Editing a minibinder against a Sphingobacterium response regulator

The target is a response regulator from Sphingobacterium, possibly a single domain of it: MADYNVVLIDDNAIFRFIFENMVKNIENITIDFISYENALDALGALTAPNQMNSKMPDYIFVDINMPYMSGWEMMDKIQEESYRFILTSKIFIISSSHLESDKQKINQYPFILDYVQKPLNKEKLKELLTNA

The starting binder is an 82-residue minibinder: DDEEEEEYVEAERLFYRALEAFARAQIKSRKSGGGKDYKSSLKDFVESIKKELMREILEKYLEEFEDDLEEYVRQSSAKAAA

The two are predicted to dock like this:
Amino acid sequence: MADYNVVLIDDNAIFRFIFENMVKNIENITIDFISYENALDALGALTAPNQMNSKMPDYIFVDINMPYMSGWEMMDKIQEESYRFILTSKIFIISSSHLESDKQKINQYPFILDYVQKPLNKEKLKELLTNA
Amino acid sequence: DDEEEEEYVEAERLFYRALEAFARAQIKSRKSGGGKDYKSSLKDFVESIKKELMREILEKYLEEFEDDLEEYVRQSSAKAAA
Repeated sequence: MADYNVVLIDDNAIFRFIFENMVKNIENITIDFISYENALDALGALTAPNQMNSKMPDYIFVDINMPYMSGWEMMDKIQEESYRFILTSKIFIISSSHLESDKQKINQYPFILDYVQKPLNKEKLKELLTNA
Repeated sequence: DDEEEEEYVEAERLFYRALEAFARAQIKSRKSGGGKDYKSSLKDFVESIKKELMREILEKYLEEFEDDLEEYVRQSSAKAAA
């Protein structure tokens, strides 16, 4: 049984690979990791009629700049539908943007825990998973 | 200020595009069994990045993820060989 279930949503295959390696190499923590390359596949999986005794993700990391449905459009959808996973999952936005207006935008979504700027290293990721 | 932050964001986007192109080229090279070795190709890629903001991003990226990038290329090449 894993200590944490972690989901990443990012259309960049290299980043998904690196992120997976970072979470799986955190010492003394066992991570069950799943990634999606787009928001629609992720939403489909997160909202599927799953076993209710199956643990929802503990952490969901969402990249902003994705084709078709951006991370912000995904957050809009989640807020409009009021999906139950936001009650238990800690949601982080990941972006390369340093713009203060982008960072401030998370305030429009009470279920978003924090804005995490790329590049994200293993030490920062460990802090997010252990102090959140 | 917003203009300086926009330059950084754009530099980072350009960097990731260049990195993806580099990785794809290396995957293709390994599948064909030819070309320069990975280390030499990475050195050439590093030298090709001239914009100062992109070089700063590149240096930080490689400090953390150089081995991960090589492993990505290696595994992606092996997976597609089936």

All structures and outcomes here are computed predictions, and none has been tested by experiment.

How do E5S and L19N together change affinity for the target? In the binder's first helix, E5 rests against target H98 and L99, and L19 grazes target I14.

Prediction: They probably lower it sharply. The variant has no reliable placement on the target, and either edit could be responsible.

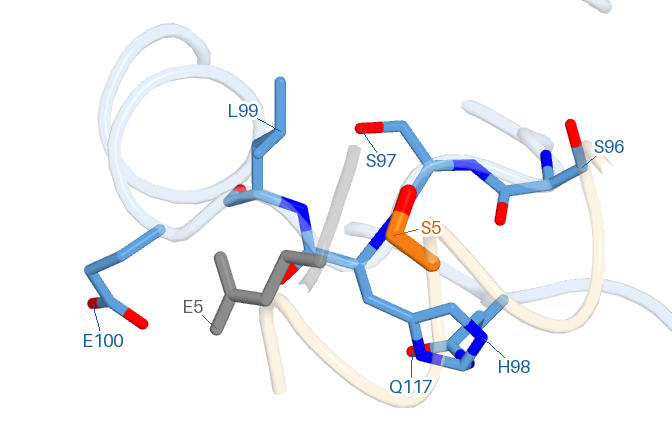
E5S overlaid on the earlier pose near target S97, H98 and L99, with the old side chain gray, the new one orange and target residues blue. The close-ups each come from a single predicted structure, whose polar contacts are dashed; the description keeps to bonds found in a majority of the models.

What does E63D do to binding? Binder E63, in the third helix, makes no lasting target contact.

Prediction: It erodes binding, and the pose becomes uncertain. Contacts do not explain this, though aspartate suits a helix less well than glutamate does.

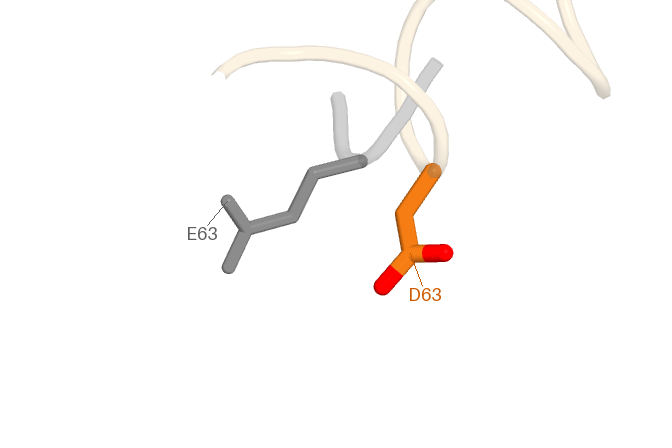
E63D overlaid on the earlier pose, with no target residue near enough to draw.

True or false: would D2N outperform the incumbent, the best design so far? D2, at the start of the binder's first helix, just brushes target L99.

Prediction: False, it would underperform, with no dependable pose. So faint a contact explains little; perhaps the negative charge helps stabilize the beginning of the helix.

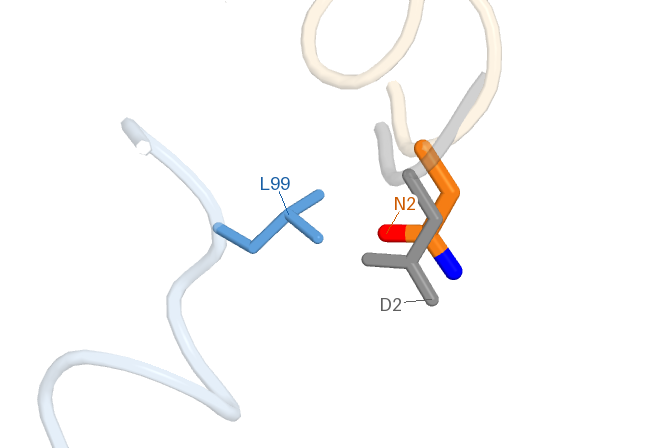
D2N overlaid on the earlier pose beside target L99.

Could Y8R with R13T weaken the interaction? Binder Y8 lies against target H98, while R13, on the same helix, has no regular partner on the target.

Prediction: Yes, the pair likely weakens it, and no clear binding position emerges. Losing the aromatic ring beside H98 may matter, but so may threonine's poor fit to a helix.

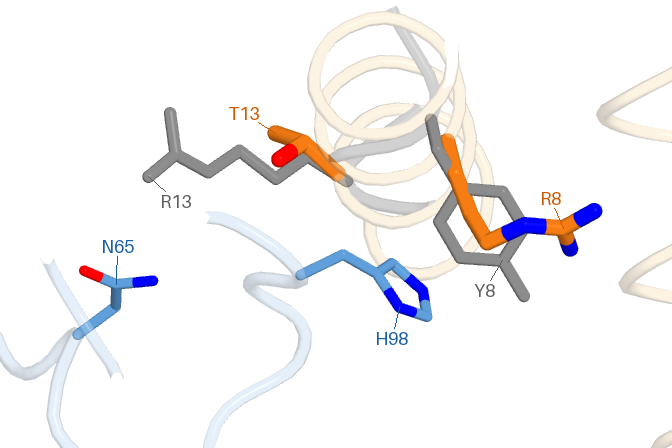
Y8R and R13T overlaid on the earlier pose, with target N65 and H98.

Are Y8K and Y72F together positive, negative or null for affinity? Y8 meets target H98, and Y72, in the binder's third helix, covers target A13, I14 and F17.

Prediction: Negative, most likely, and the placement is unreliable. Position 8 again trades its ring for a positive charge, but the hydroxyl lost from Y72 could also contribute.

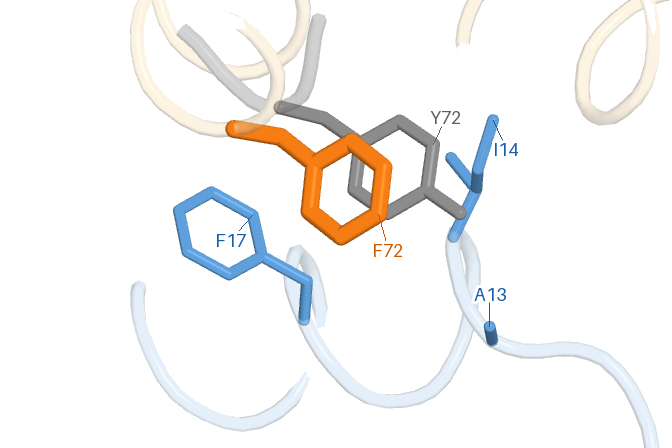
Y72F with target A13, I14 and F17.

How do E12H, E20F and D68E change affinity? Binder E12 touches target S96, E20 hydrogen-bonds to target N12, and D68 skims target F17, I18 and N21.

Prediction: They probably lower it greatly, leaving no trustworthy pose. Phenylalanine cannot make the hydrogen bond E20 made, although the three edits cannot be judged separately.

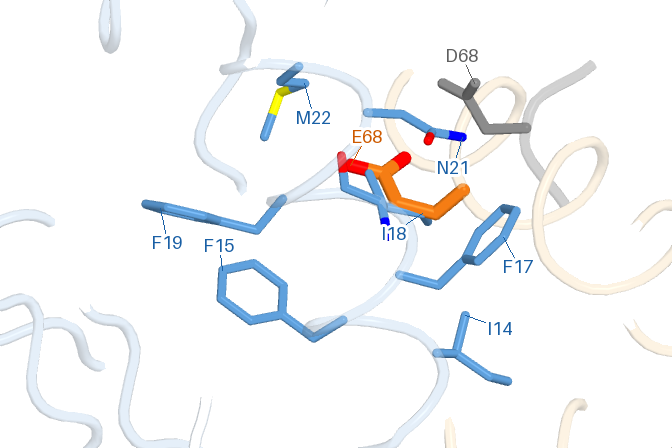
D68E overlaid on the earlier pose near target F17, I18, N21 and M22.

Briefly, how does E64A affect binding? E64, in the binder's third helix, makes only glancing contact with target N121.

Prediction: It boosts binding, and this variant becomes the incumbent. A64 settles against target P119 and N121. The pose shifts: binder E5 leaves the H98 side chain and hydrogen-bonds to target S97, close to the like charge of D102, while Y72 loses target A13. A small, helix-friendly methyl group plausibly fits this loop better than a long, charged side chain.

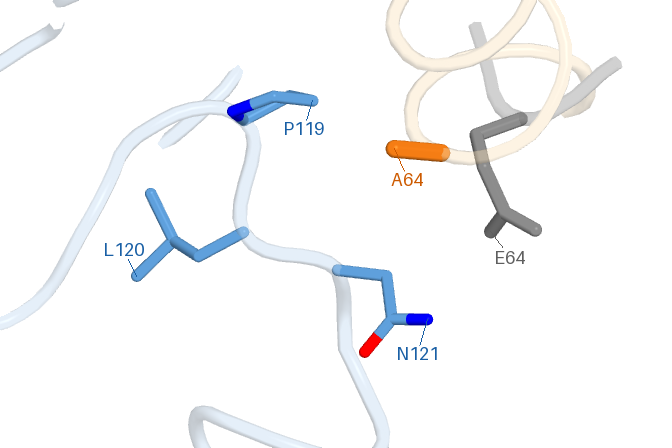
E64A with target P119, L120 and N121.

True or false: would F65Y with D68G beat the incumbent? In the shifted pose, binder F65 sits among target F15, I18, M22 and P119, while D68 hydrogen-bonds to target N21 and touches M22.

Prediction: True, it would outperform it, and both edits carry forward. Y65 keeps F15, I18 and P119 but not M22, and G68 hardly reaches the target. Binder L19 and E20 gain contact with target I14, while Y16 loses target F15 and E71 loses target N21. Removing a charge beside a hydrophobic patch may outweigh the lost hydrogen bond, though neither edit is isolated.

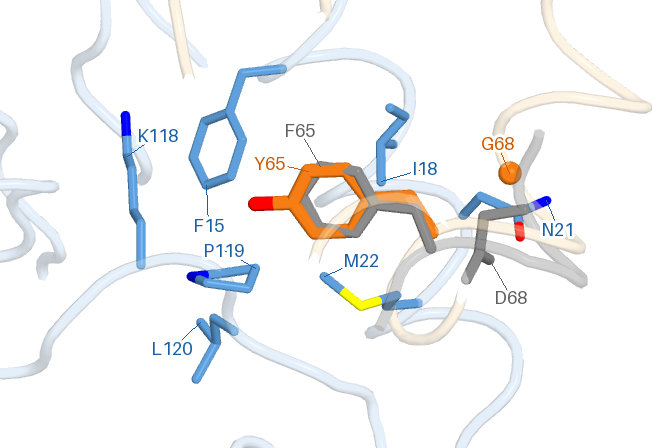
F65Y and D68G with target F15, I18, N21, M22 and P119.

Could E5S with Q75H weaken the interaction? Binder E5 hydrogen-bonds to target S97 and the backbone of H98 and L99. Q75, in the third helix, leans on target F17.

Prediction: Unlikely; it should stay similar, so the incumbent stands. S5 preserves those hydrogen bonds and H75 still meets F17, although binder E12 no longer packs against target K118. Each replacement seems able to do its predecessor's job.

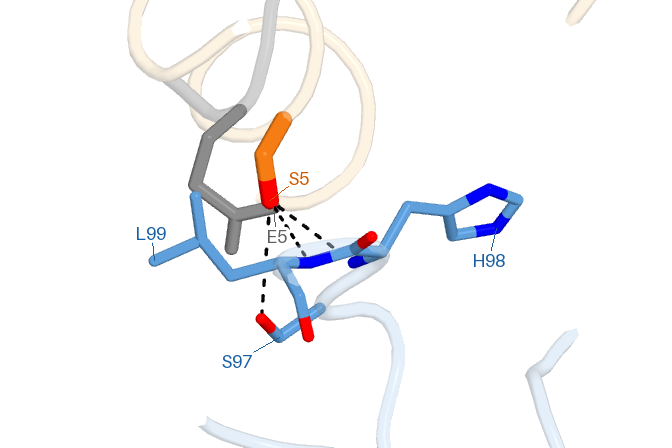
E5S with target S97, H98 and L99.

How would you rate L19M with Y65I: positive, negative or null? Binder L19 contacts target I14, and Y65 lies against target F15, I18 and P119.

Prediction: Strongly negative, most likely, with no convincing pose. Both replacements are hydrophobic, so shape may be the issue: isoleucine lacks tyrosine's broad ring, and methionine lacks leucine's branch.

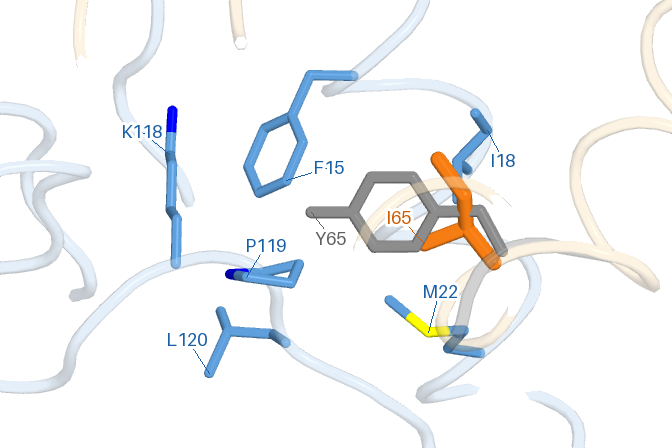
Y65I with target F15, I18, M22 and P119.

How do E12D and Q75L change affinity? Binder E12 hydrogen-bonds to target S96 and forms a salt bridge with target K118, while Q75 touches target F17.

Prediction: They probably lower it substantially. D12 still touches S96 but loses the hydrogen bond and salt bridge, whereas L75 retains F17. Binder E20 slips off target I14. Y16 regains target F15 and Y65 bonds to the backbone of target L120, evidently without compensating. Aspartate, one carbon shorter, may have the needed charge without the reach.

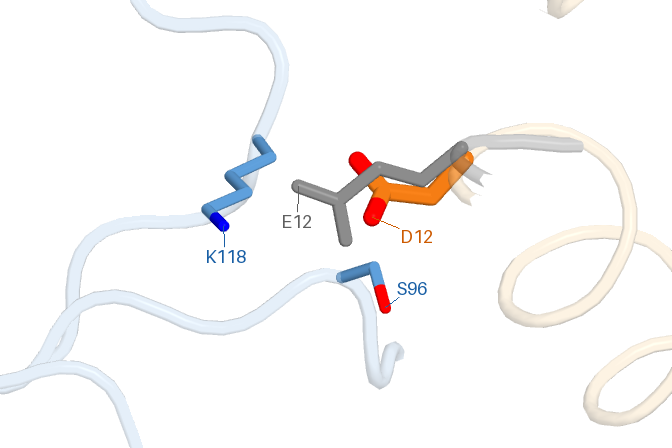
E12D with target S96 and K118.

In short, what do E5Q and Y8W do to binding? Binder E5 bonds to the target's S97 to L99 loop, near the negative D102, and Y8 rests on target H98.

Prediction: They leave binding about as it is, and neither is kept. Q5 maintains the hydrogen bonds and W8 stays on H98. This suggests that position 5 needs no charge and position 8 accepts another large ring.

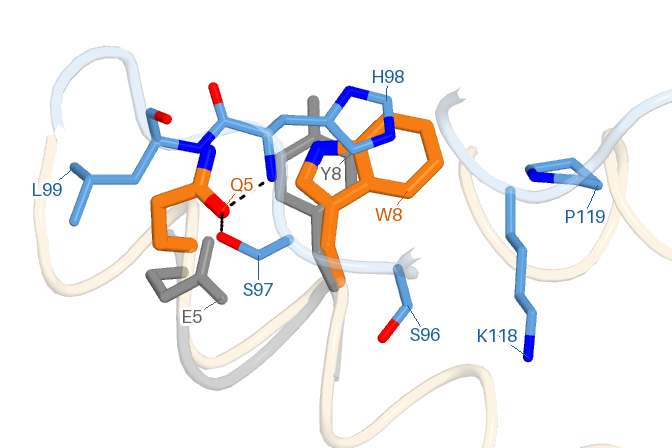
E5Q and Y8W with target S96, S97, H98 and L99.

True or false: would L19V with L69R surpass the incumbent? Binder L19 sits against target I14, and L69, in the third helix, lightly touches target I18.

Prediction: False, it would fall far short, and its position on the target is unresolved. Valine may not reach I14, or arginine may bring an unwelcome charge to a hydrophobic area.

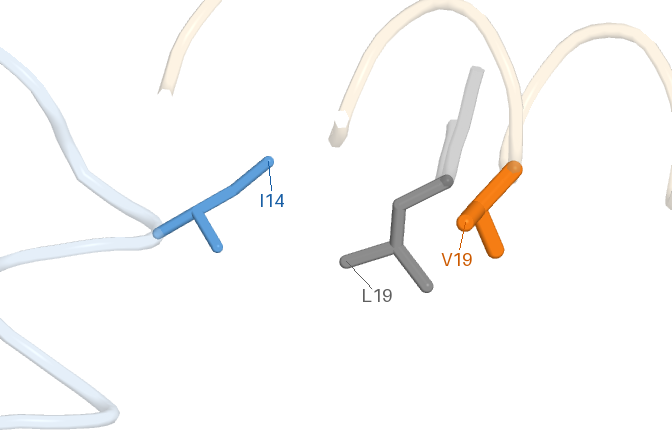
L19V overlaid on the earlier pose beside target I14.

Could Y8H with L19R weaken the interaction? Binder Y8 and L19 contact target H98 and I14, respectively.

Prediction: Yes, it likely weakens it severely, and no credible pose remains. Every variant lacking L19 has now fared much worse, which hints that leucine's shape matters, although each carried another edit too.

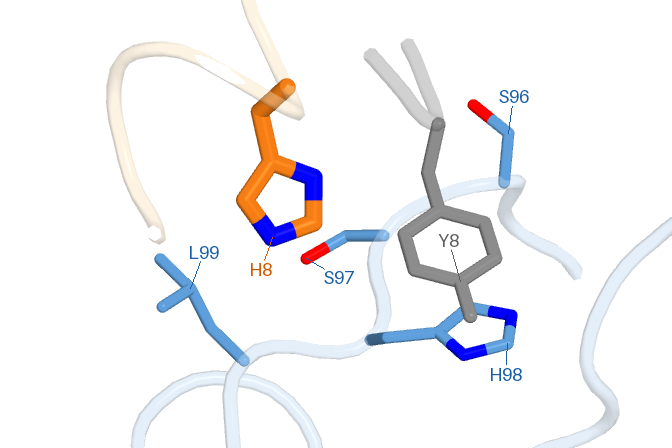
Y8H overlaid on the earlier pose near target S96, S97, H98 and L99.

Is the combination of E5D, E12L and D67W positive, negative or null? Binder E5 bonds to the target's S97 to L99 loop, E12 engages target S96 and K118, and D67, in the third helix, grazes target N21.

Prediction: Strongly negative, most likely. D5 only touches L99 and L12 only touches S96, their hydrogen bonds and the salt bridge gone. W67 rests on N21, and binder Y16 loses target I14. The missing polar bonds are a plausible cause, though tryptophan may share the blame.

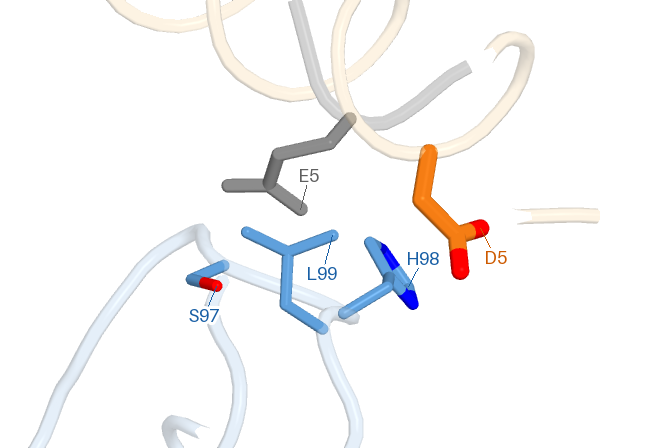
E5D with target S97, H98 and L99.

How do K60L and D67W change affinity? Both positions lie at the fringe of the interface, binder K60 brushing target P119 and D67 brushing target N21.

Prediction: They probably lower it a great deal. L60 now meets P119 and W67 meets target N25. Binder Y16 and E71 regain target F15 and N21, but L19 and E20 both lose target I14. Added bulk at the rim may tilt the binder off a more useful contact.

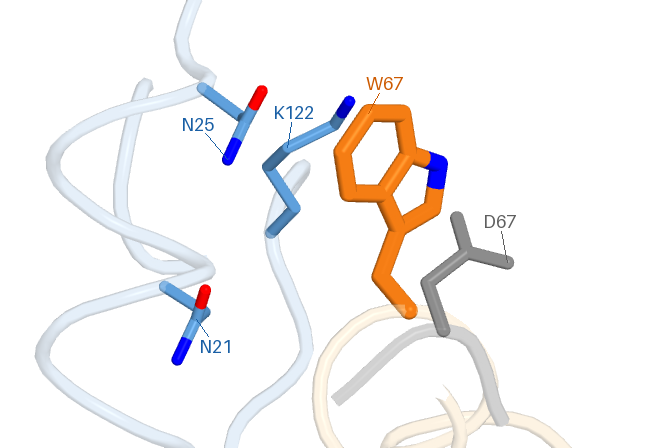
D67W with target N21, N25 and K122.

Put briefly, how does E5S alone affect binding? Binder E5 bonds to target S97 and the backbone of H98 and L99, with target D102 nearby.

Prediction: It leaves binding essentially as is, and the incumbent stays. S5 makes the same bonds without the charge. Binder V9 gains target S97, while A64 loses target P119. This tolerance points toward L19N as the trouble in the first trial, although that design was different.

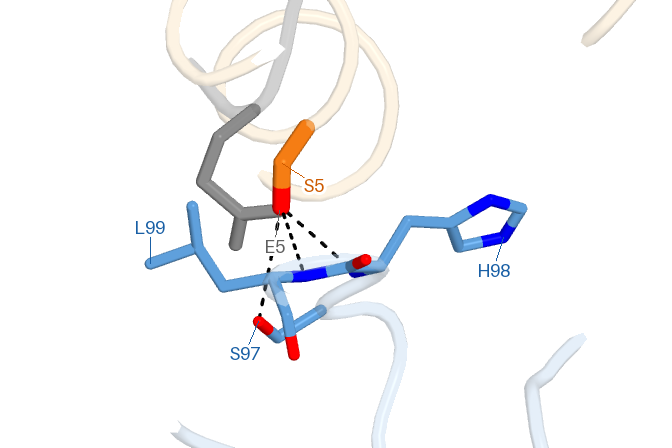
E5S with target S97, H98 and L99.

True or false: would E5S, V9E and L69V together outperform the incumbent? Binder E5 holds the target's S97 to L99 loop, V9 barely reaches target S96, and L69 barely reaches target I18.

Prediction: True, they would, and all three carry forward. S5 keeps the loop bonds, and E9 lies against S96 and S97 despite the like charge of target D102. V69 still only grazes I18. Binder D2 gains target L99, and Y16 gains target F15. Since E5S alone made little difference, the gain presumably involves V9E or L69V, perhaps through glutamate's longer reach to the serines.

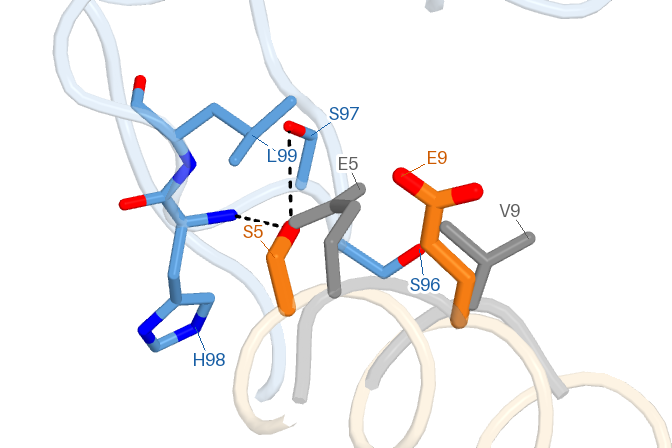
E5S and V9E with target S96, S97, H98 and L99.

Could Y8E weaken the interaction? Binder Y8 still rests against target H98.

Prediction: Yes, it likely weakens it, and tyrosine stays. E8 touches target S96 and S97 and hydrogen-bonds to both the side chain and backbone of H98, while binder E9 bonds to target N65. However, binder S5 loses its contact with H98 and its bonds to the H98 and L99 backbone. The new bonds seem a poor exchange for those and the ring.

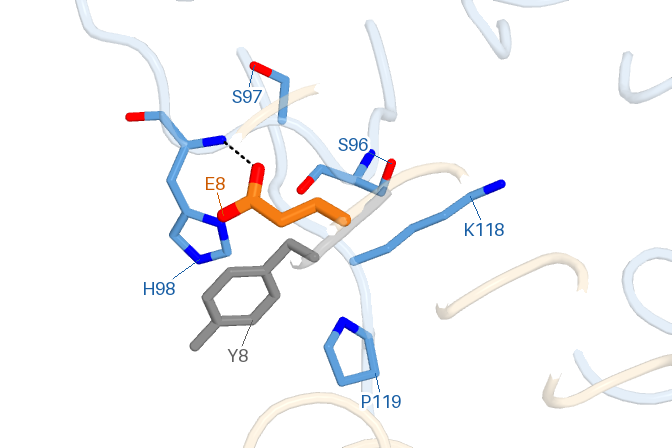
Y8E with target S96, S97, H98, K118 and P119.

The best design overall carries E5S, V9E, E64A, F65Y, D68G and L69V. It has a confidently modelled interface and is predicted to bind far better than the start: DDEESEEYEEAERLFYRALEAFARAQIKSRKSGGGKDYKSSLKDFVESIKKELMREILEKYLEAYEDGVEEYVRQSSAKAAA

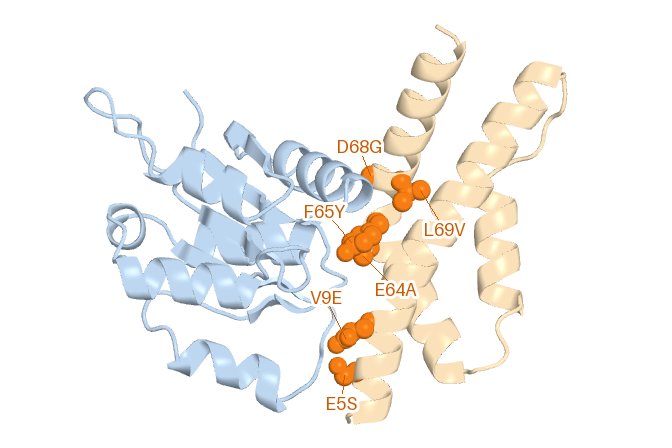
The final complex, with the target pale blue, the binder pale orange and side chains that differ from the start as orange spheres.

So what does this target want from a binder? Along the binder's first helix, the predictions favor mostly polar partners for the target's loops. Position 5 can be serine, glutamine or glutamate, each able to bond to target S97 and the neighboring backbone. Position 8 suits a large aromatic ring against target H98. Glutamate at 9 lies along target S96 and S97, and glutamate at 12 reaches target S96 and K118.

Over the target's hydrophobic patch, the predictions favor aromatic rings: binder Y16 on N12, I14 and F15, Y65 on F15, I18, M22 and P119, and Y72 on I14 and F17. Binder E71 and Q75 also flank target F17, and Y61 meets target P119. A small alanine suits position 64 beside target N121, and glycine at 68 and valine at 69 are accepted.

The predictions disfavor replacing binder E12 or L19, a charged side chain at 8, and tryptophan at 67, though most of that evidence comes from combined edits. They also favor keeping D2 and E63, whose slight or absent contacts make them look safer to change than they are predicted to be.